# Design review: a nanobody against a bacterial MaoC-like protein

MaoC-like protein target: MRHYSYESLEPGMKESFQRTVTEEMMELFYRISGDNNPMHMEGGIAKSKGFSGRLVYGMLTASFYSTLVGVYLPGEKCILQELDTSFHKPVYIGDQLLITGTVREKDELFRRVRISAVIRNQRGERVSKAAITVGFYE

Starting nanobody (VHH): EVQLVESGGGLVQPGRSLTLSCAASGSISSNDLMGWYRQAPGKQRELVAAITSRFILYADSVKGRFTISRDNAKNSIYLQMNSLRPEDTALYYCARLPTEPDNRDYWGQGTQVTVSS

Predicted structure:
């Protein structure tokens, strides 16, 4: 758990972490979201649509942006306020995702920090990117 | 422009070691993600090892056998490959994969590693 204060953050600072997408994560995400779209289900339709297997939920992949800001950059002291994300490549169970965030700018009037983020798979492909705003209410 | 030049590949017997080198020309931020990827015939390219200023990551299949290192002053990365196995046979690519969403990715031409009796 990182503990960067607003004052200690500077543009260009980076944090990274890795997550492997597991079948258990898929089940847990299904149970919390209720998303039973057959594109994500075992025995579903992903292979008939030309994918190599069940698609990982885009929002499961995006959940790692919560980990990025809440644990790594800046960590404990922030509140996630905005997330603007796009998804560029399919993610599959077993993919090893590398999540990296970079501090872009600070808004001193409102004590907010803009973070840019990229998620890459084990093939080096960009699967998602995001622009994230975090606040510091103290 | 950035150019990446790999060297150090070759034919080796199982159990032996090789060191791959990758020299970058042009401007490289010390914060860029640099890495080694490999592609065996008929397979998709896969990560072997990646390094940033904050983090080192290895594929599970190479943990404990391979070590990535970086010399920022020389704009170079290295891959020490110990206890090589036939399944390590592949074309090994050096890559510069920016952490910024809009910056361009760069790939080397690759160096062949063949592990065979």
């Amino acid at each position: 758990m990182r503990h960067y204060s607003y004052e200690s953050l500077e543009p260009g600072m980076k944090e990274s972490f890795q997550r492997t997408v597991t079948e258990e994560m898929m089940e847990l995400f299904y149970r919390i979201s209720g998303d039973n779209n057959p594109m994500h289900m075992e025995g579903g339709i992903a292979k008939s649509k030309g994918f190599s297997g069940r698609l990982v939920y885009g929002m499961l992949t995006a959940s790692f942006y919560s980990t990025l800001v809440g644990v790594y950059l800046p960590g404990e002291k922030c509140i996630l306020q905005e997330l603007d994300t796009s998804f560029h490549k399919p993610v599959y169970i077993g993919d090893q995702l590398l999540i990296t965030g970079t501090v872009r700018e600070k808004d001193e009037l409102f004590r907010r920090v803009r973070i840019s983020a990229v998620i890459r798979n084990q093939r080096g492909e960009r699967v998602s990117k995001a622009a994230i705003t975090v606040g510091f209410y103290e | 422009e950035v150019q990446l030049v790999e060297s150090g590949g070759g034919l080796v017997q199982p159990g032996r070691s090789l060191t791959l080198s990758c020299a970058a020309s042009g401007s490289i931020s010390s914060n860029d993600l640099m890495g080694w990827y490999r592609q065996a015939p008929g397979k998709q390219r896969e990560l072997v090892a990646a390094i940033t200023s904050r983090f080192i990551l290895y594929a599970d299949s190479v943990k404990g056998r391979f070590t990535i290192s970086r010399d920022n002053a020389k704009n170079s990365i290295y891959l020490q490959m110990n206890s090589l196995r036939p399944e390590d046979t592949a074309l090994y690519y050096c890559a510069r994969l920016p952490t910024e969403p809009d910056n361009r990715d760069y790939w080397g031409q690759g160096t062949q590693v063949t592990v065979s009796s």

The site spans strands of the target, including K14 to Q18, Q96 to R104 and S116 to R120, and the adjoining loop from Q122 to R126. Much of it is basic. In the starting nanobody, CDR3 meets target K14, R104, R120, R126 and K129 with acidic side chains. CDR1 and CDR2 lie along the target's K14 to Q18 stretch, while framework residues Y37, Q44, R45 and L47 meet the loop around target R123.

All structures here are modeled, so every effect on binding is a prediction rather than a measurement. Numbering is sequential along each chain and follows no antibody scheme. Every substitution is in the nanobody, and each mutant is built on and compared with the current lead, initially the starting design.

## D102S+D105S

In CDR3, D102 forms a salt bridge with target K129, and D105 pairs with target R120 and R126. With serine at both positions, the mutant is predicted to bind far more weakly and is dropped. It has no reliable modeled placement on the target. Losing negative charge against a basic surface is the likely cause, though this pair does not separate the two positions.

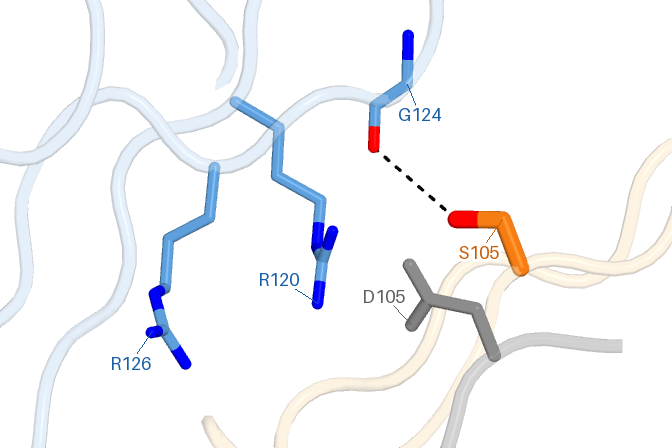
D105S beside target R120, G124 and R126, with the old side chain in gray, the new one in orange and target residues in blue. Only one of the repeated predictions is pictured each time, with dashes for its possible hydrogen bonds; the discussion ignores those that don't recur across predictions.

## D102W

Here only D102, the partner of target K129, changes, becoming tryptophan. The mutant scores about level with the current lead and is not kept. W102 rests against target R104 and S116, while nanobody E100 loses its salt bridge to R104. New packing may offset the lost ion pairs, and the charge at 102 appears dispensable.

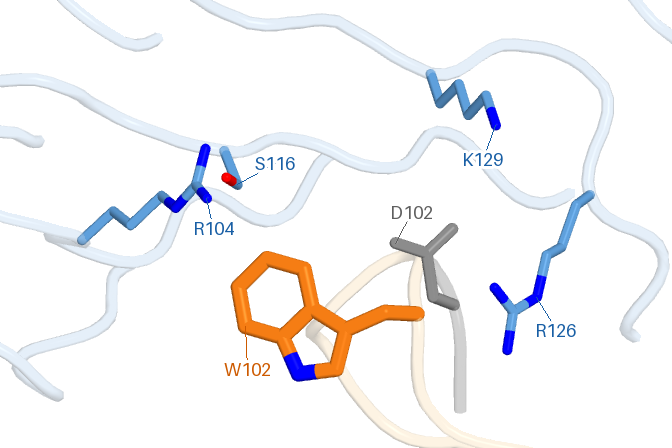
D102W with target R104, S116, R126 and K129.

## L97W

L97 in CDR3 lies against target R120. Tryptophan in its place is expected to reduce affinity sharply, so leucine stays. The mutant yields no trustworthy complex to inspect, but the indole may be too large for the space beside R120, an arginine that nanobody P98 and D105 also engage.

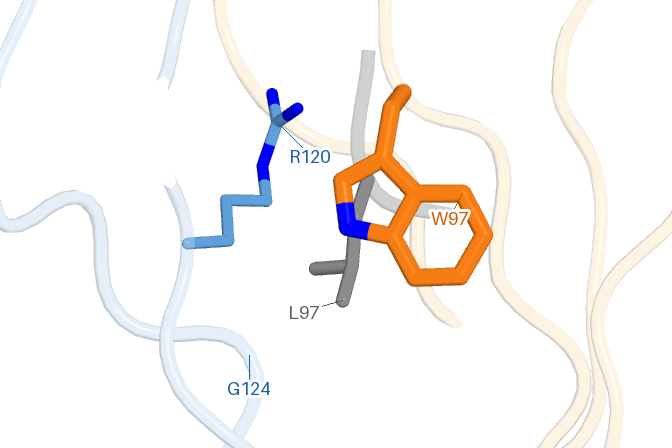
L97W next to target R120 and G124.

## E100D

This substitution shortens the CDR3 glutamate that forms salt bridges with target K14 and R104. Predicted binding is essentially unchanged, and the current lead keeps E100. D100 touches R104 and still pairs with its charge, but no longer reaches K14. That suggests the arginine is the more useful partner for this acid.

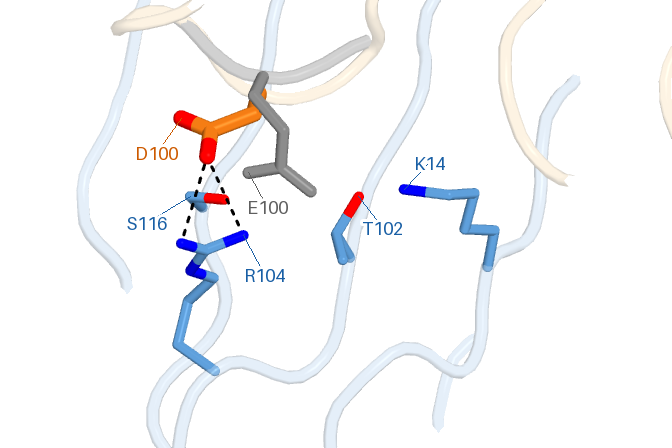
E100D among target K14, T102, R104 and S116.

## D105E

The aspartate that pairs with target R120 and R126 grows by one methylene and keeps its charge. The mutant comes out behind in the prediction and is set aside. Its position on the target is uncertain, so no new contacts can be assigned. Charge alone seems insufficient here: the shorter side chain probably places the carboxylate where both arginines can use it.

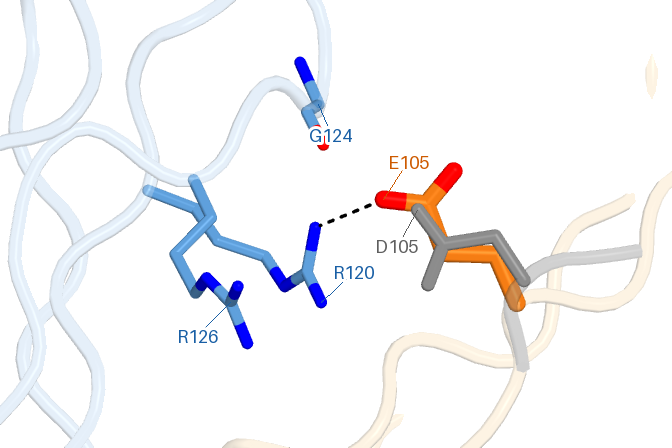
D105E with target R120, G124 and R126.

## R54S+L57W

Both substitutions fall in CDR2, where R54 hydrogen-bonds to target Y4 and L57 contacts target Q18. The pair is predicted to bind more tightly and becomes the current lead.

S54 hydrogen-bonds to target E15, and W57 covers target Q18 and Q96. Elsewhere, nanobody N31 gains a hydrogen bond to the backbone of target G12, and nanobody F55 reaches target F17. A broad ring lying across the glutamines could help, as could removing a positive charge near a basic site, but neither substitution can be credited alone.

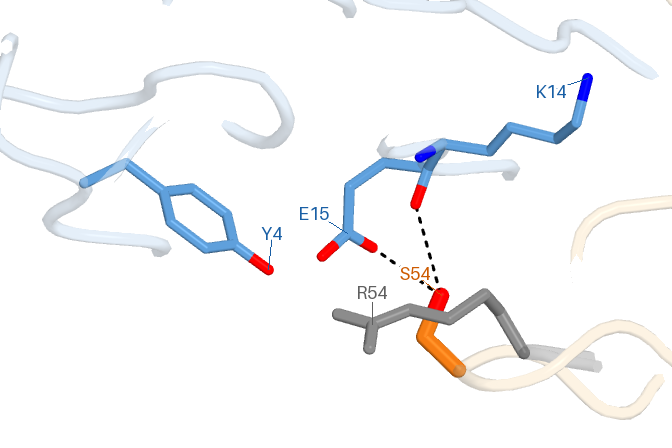
R54S near target Y4, K14 and E15.

## E100A

Alanine removes the CDR3 carboxylate that pairs with target K14 and R104. This mutant scores below the current lead, and E100 is retained. A100 only grazes target R104, V118 and R126. In CDR2, S54 also loses its hydrogen bond to target E15, and W57 its contact with target Q96. Since aspartate is tolerated in the earlier background, position 100 seems to need an acid more than a particular length.

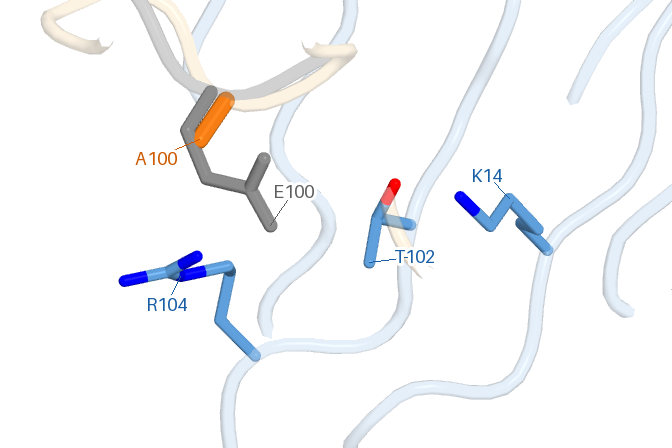
E100A with target K14, T102 and R104.

## N31W+T99L

N31 in CDR1 hydrogen-bonds to the backbone of target G12 and touches K14. T99 in CDR3 hydrogen-bonds to target K14 and T102 and sits against T100. Replacing them with tryptophan and leucine, respectively, puts the mutant far behind in the prediction, and neither is kept. No dependable binding arrangement emerges. Both substitutions trade a small polar group for hydrophobic bulk, so lost hydrogen bonds or crowding at either position could be responsible.

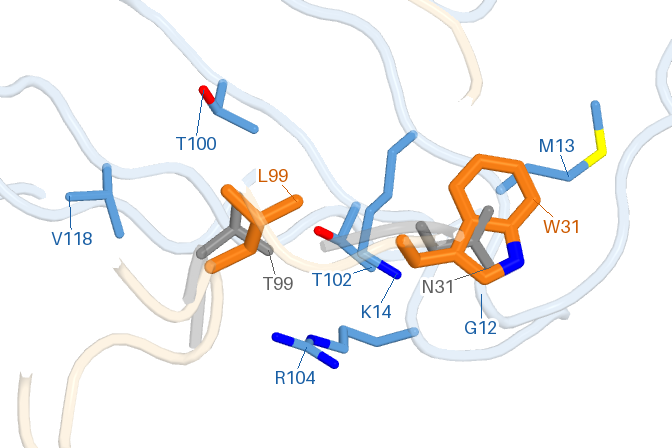
N31W+T99L with target G12, M13, K14, T100, T102, R104 and V118.

## L97Y+D102Y

Tyrosines replace L97, which rests on target R120, and D102, which in the current lead only brushes target R126. The mutant is predicted to bind worse and is not carried forward.

Y97 still meets R120, and Y102 makes only glancing contact with target R126 and K129. The hydrogen bond from the nanobody's P98 backbone to R120 disappears, as do the contacts of nanobody N31 with target G12 and K14. The earlier tryptophan mutants make bulk at 97 the likelier cause, although this pair does not isolate it.

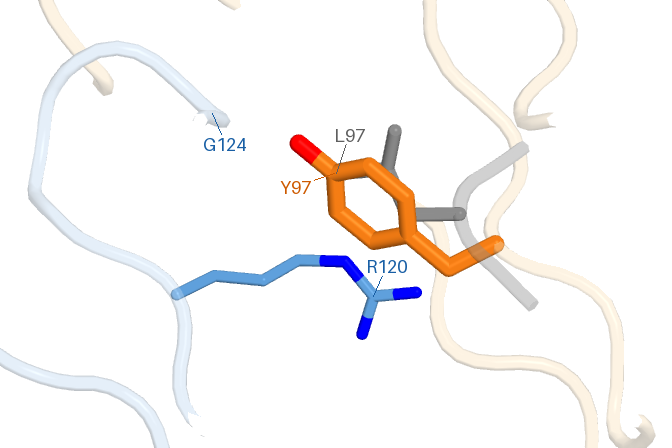
L97Y beside target R120 and G124.

## N31Y

N31, which touches target K14 and hydrogen-bonds to the G12 backbone, now changes alone. Tyrosine is expected to reduce affinity, so asparagine remains. The ring lies against target M13 and K14 but makes no hydrogen bond to G12. Added packing apparently does not repay that loss, a reading that also fits the mutant containing N31W.

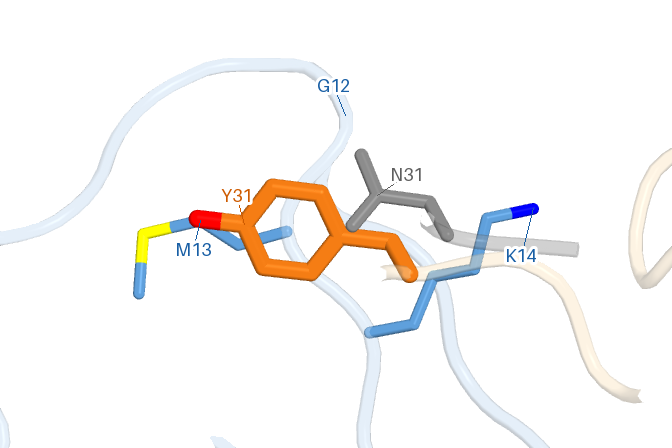
N31Y alongside target G12, M13 and K14.

## D105W

Tryptophan replaces the aspartate that bridges target R120 and R126. The mutant scores far below the current lead and is dropped. It cannot be placed on the target with any certainty. A large neutral ring cannot supply the salt bridges and may crowd the loop. Together with the serine and glutamate mutants, this points to a need for both negative charge and short reach at 105.

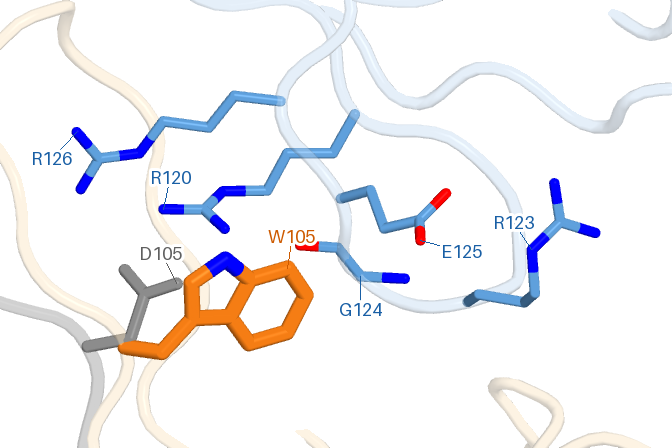
D105W, superimposed on the current lead's pose, with target R120, R123, G124, E125 and R126.

## P98G

P98 in CDR3 hydrogen-bonds to target R120 through its backbone. With glycine here, the nanobody is predicted to bind far more tightly, and this mutant becomes the current lead.

G98 keeps that backbone bond. Nanobody E100 gains packing against target T102 and a backbone hydrogen bond to target R126, while giving up its salt bridge to target K14. Framework Q44 also loses its hydrogen bond to target R123. Proline restricts backbone angles and glycine frees them, so the loop may now settle into a better fit, with the benefit appearing at a nearby residue.

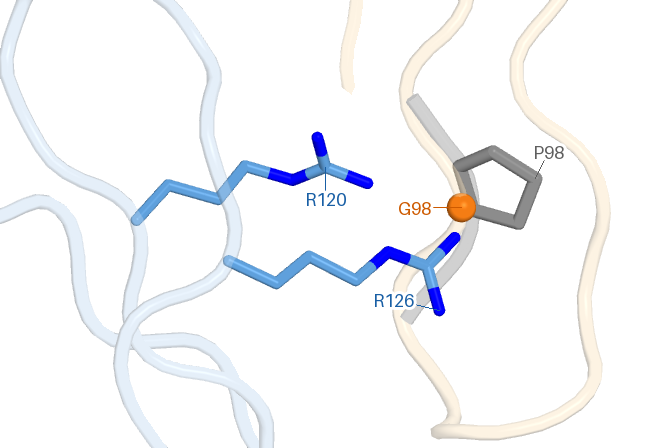
P98G with target R120 and R126.

## T52L

T52 in CDR2 makes only marginal contact with target S16. Leucine is expected to enhance affinity, and the substitution joins the current lead. L52 lies across target K14, E15 and S16, although hydrogen bonds from nanobody S54 to target E15 and from nanobody T99 to target T102 are lost. The longer side chain probably fills underused space. Even charged residues offer aliphatic carbon for a leucine to cover.

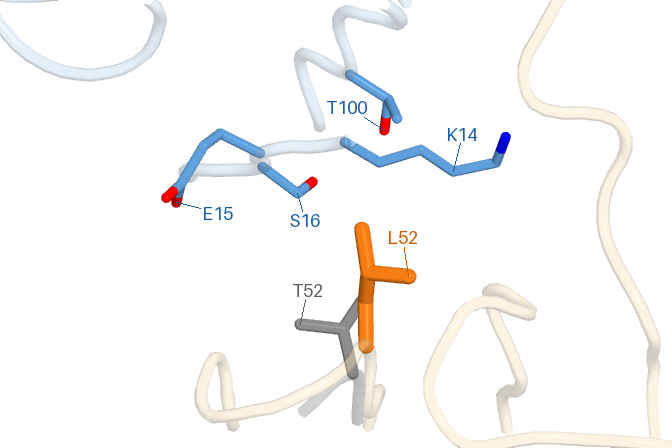
T52L near target K14, E15, S16 and T100.

## W57H

In the current lead, W57 hydrogen-bonds to target Q18 and lies over Q18 and Q96. Histidine leaves predicted binding about the same, and tryptophan stays. The smaller ring touches Q18 only, which suggests that the hydrogen bond and the reach to Q96 add little in this background.

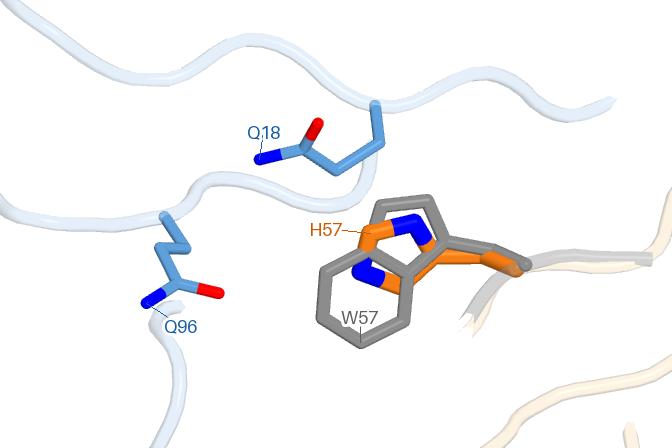
W57H with target Q18 and Q96.

## G98E

Glutamate replaces the glycine whose backbone hydrogen-bonds to target R120. The mutant is predicted to bind more weakly, so glycine is kept.

E98 preserves the backbone bond but forms no salt bridge, and nanobody E100 loses its packing against target T102 and its backbone bond to target R126. Contacts gained by nanobody N31, L33 and T99, with target K14, T100 and T102 respectively, do not appear to compensate. With both proline and glutamate behind glycine, backbone freedom or the absence of a side chain is probably what matters.

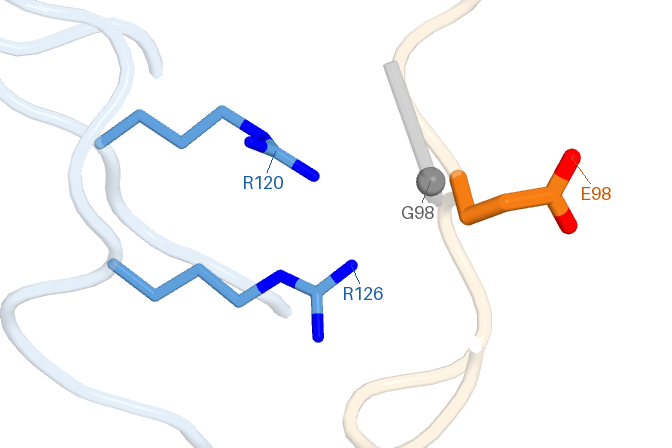
G98E beside target R120 and R126.

## T52L+R54S+L57W+P98G

The best design of the series carries these four substitutions. It is predicted to bind far better than the starting nanobody, and its interface is modeled with confidence.

Final sequence: EVQLVESGGGLVQPGRSLTLSCAASGSISSNDLMGWYRQAPGKQRELVAAILSSFIWYADSVKGRFTISRDNAKNSIYLQMNSLRPEDTALYYCARLGTEPDNRDYWGQGTQVTVSS

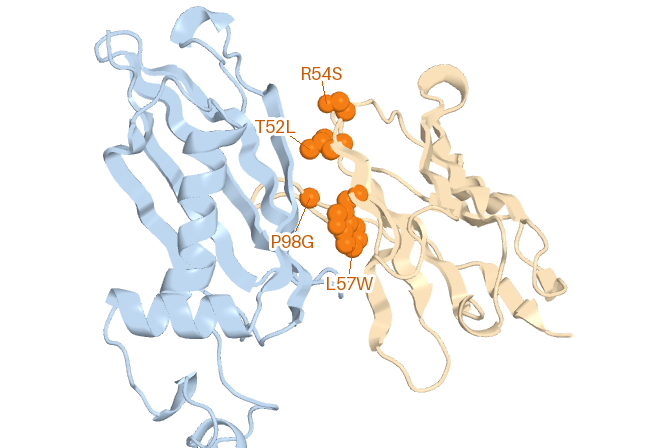
The whole final complex, with the target in pale blue, the nanobody in pale orange and the side chains that differ from the start as orange spheres.

## What this target wants from a binder

The predictions favor a CDR3 fitted closely around target R120 and R126. That means aspartate at 105 to pair with both, leucine at 97 against R120, and glycine at 98, with the backbone at 98, 100, 101 and 103 hydrogen-bonding to these arginines. Position 100 is best left acidic, facing target R104, while 102 can give up its charge.

Along the target's G12 to Q18 stretch, they favor asparagine at nanobody position 31 for its hydrogen bond and leucine at 52 for packing. Serine at 54 and tryptophan at 57 are favored as a pair, and histidine serves about as well at 57. The framework contacts around target R123 persist in the final design, but no mutant tests them.

The predictions argue against aromatic bulk at 31, 97 or 105, a longer acid at 105, removal of the acid at 100, and proline or glutamate at 98. Although the site is basic, an acid appears to help only where its position and reach suit a partner.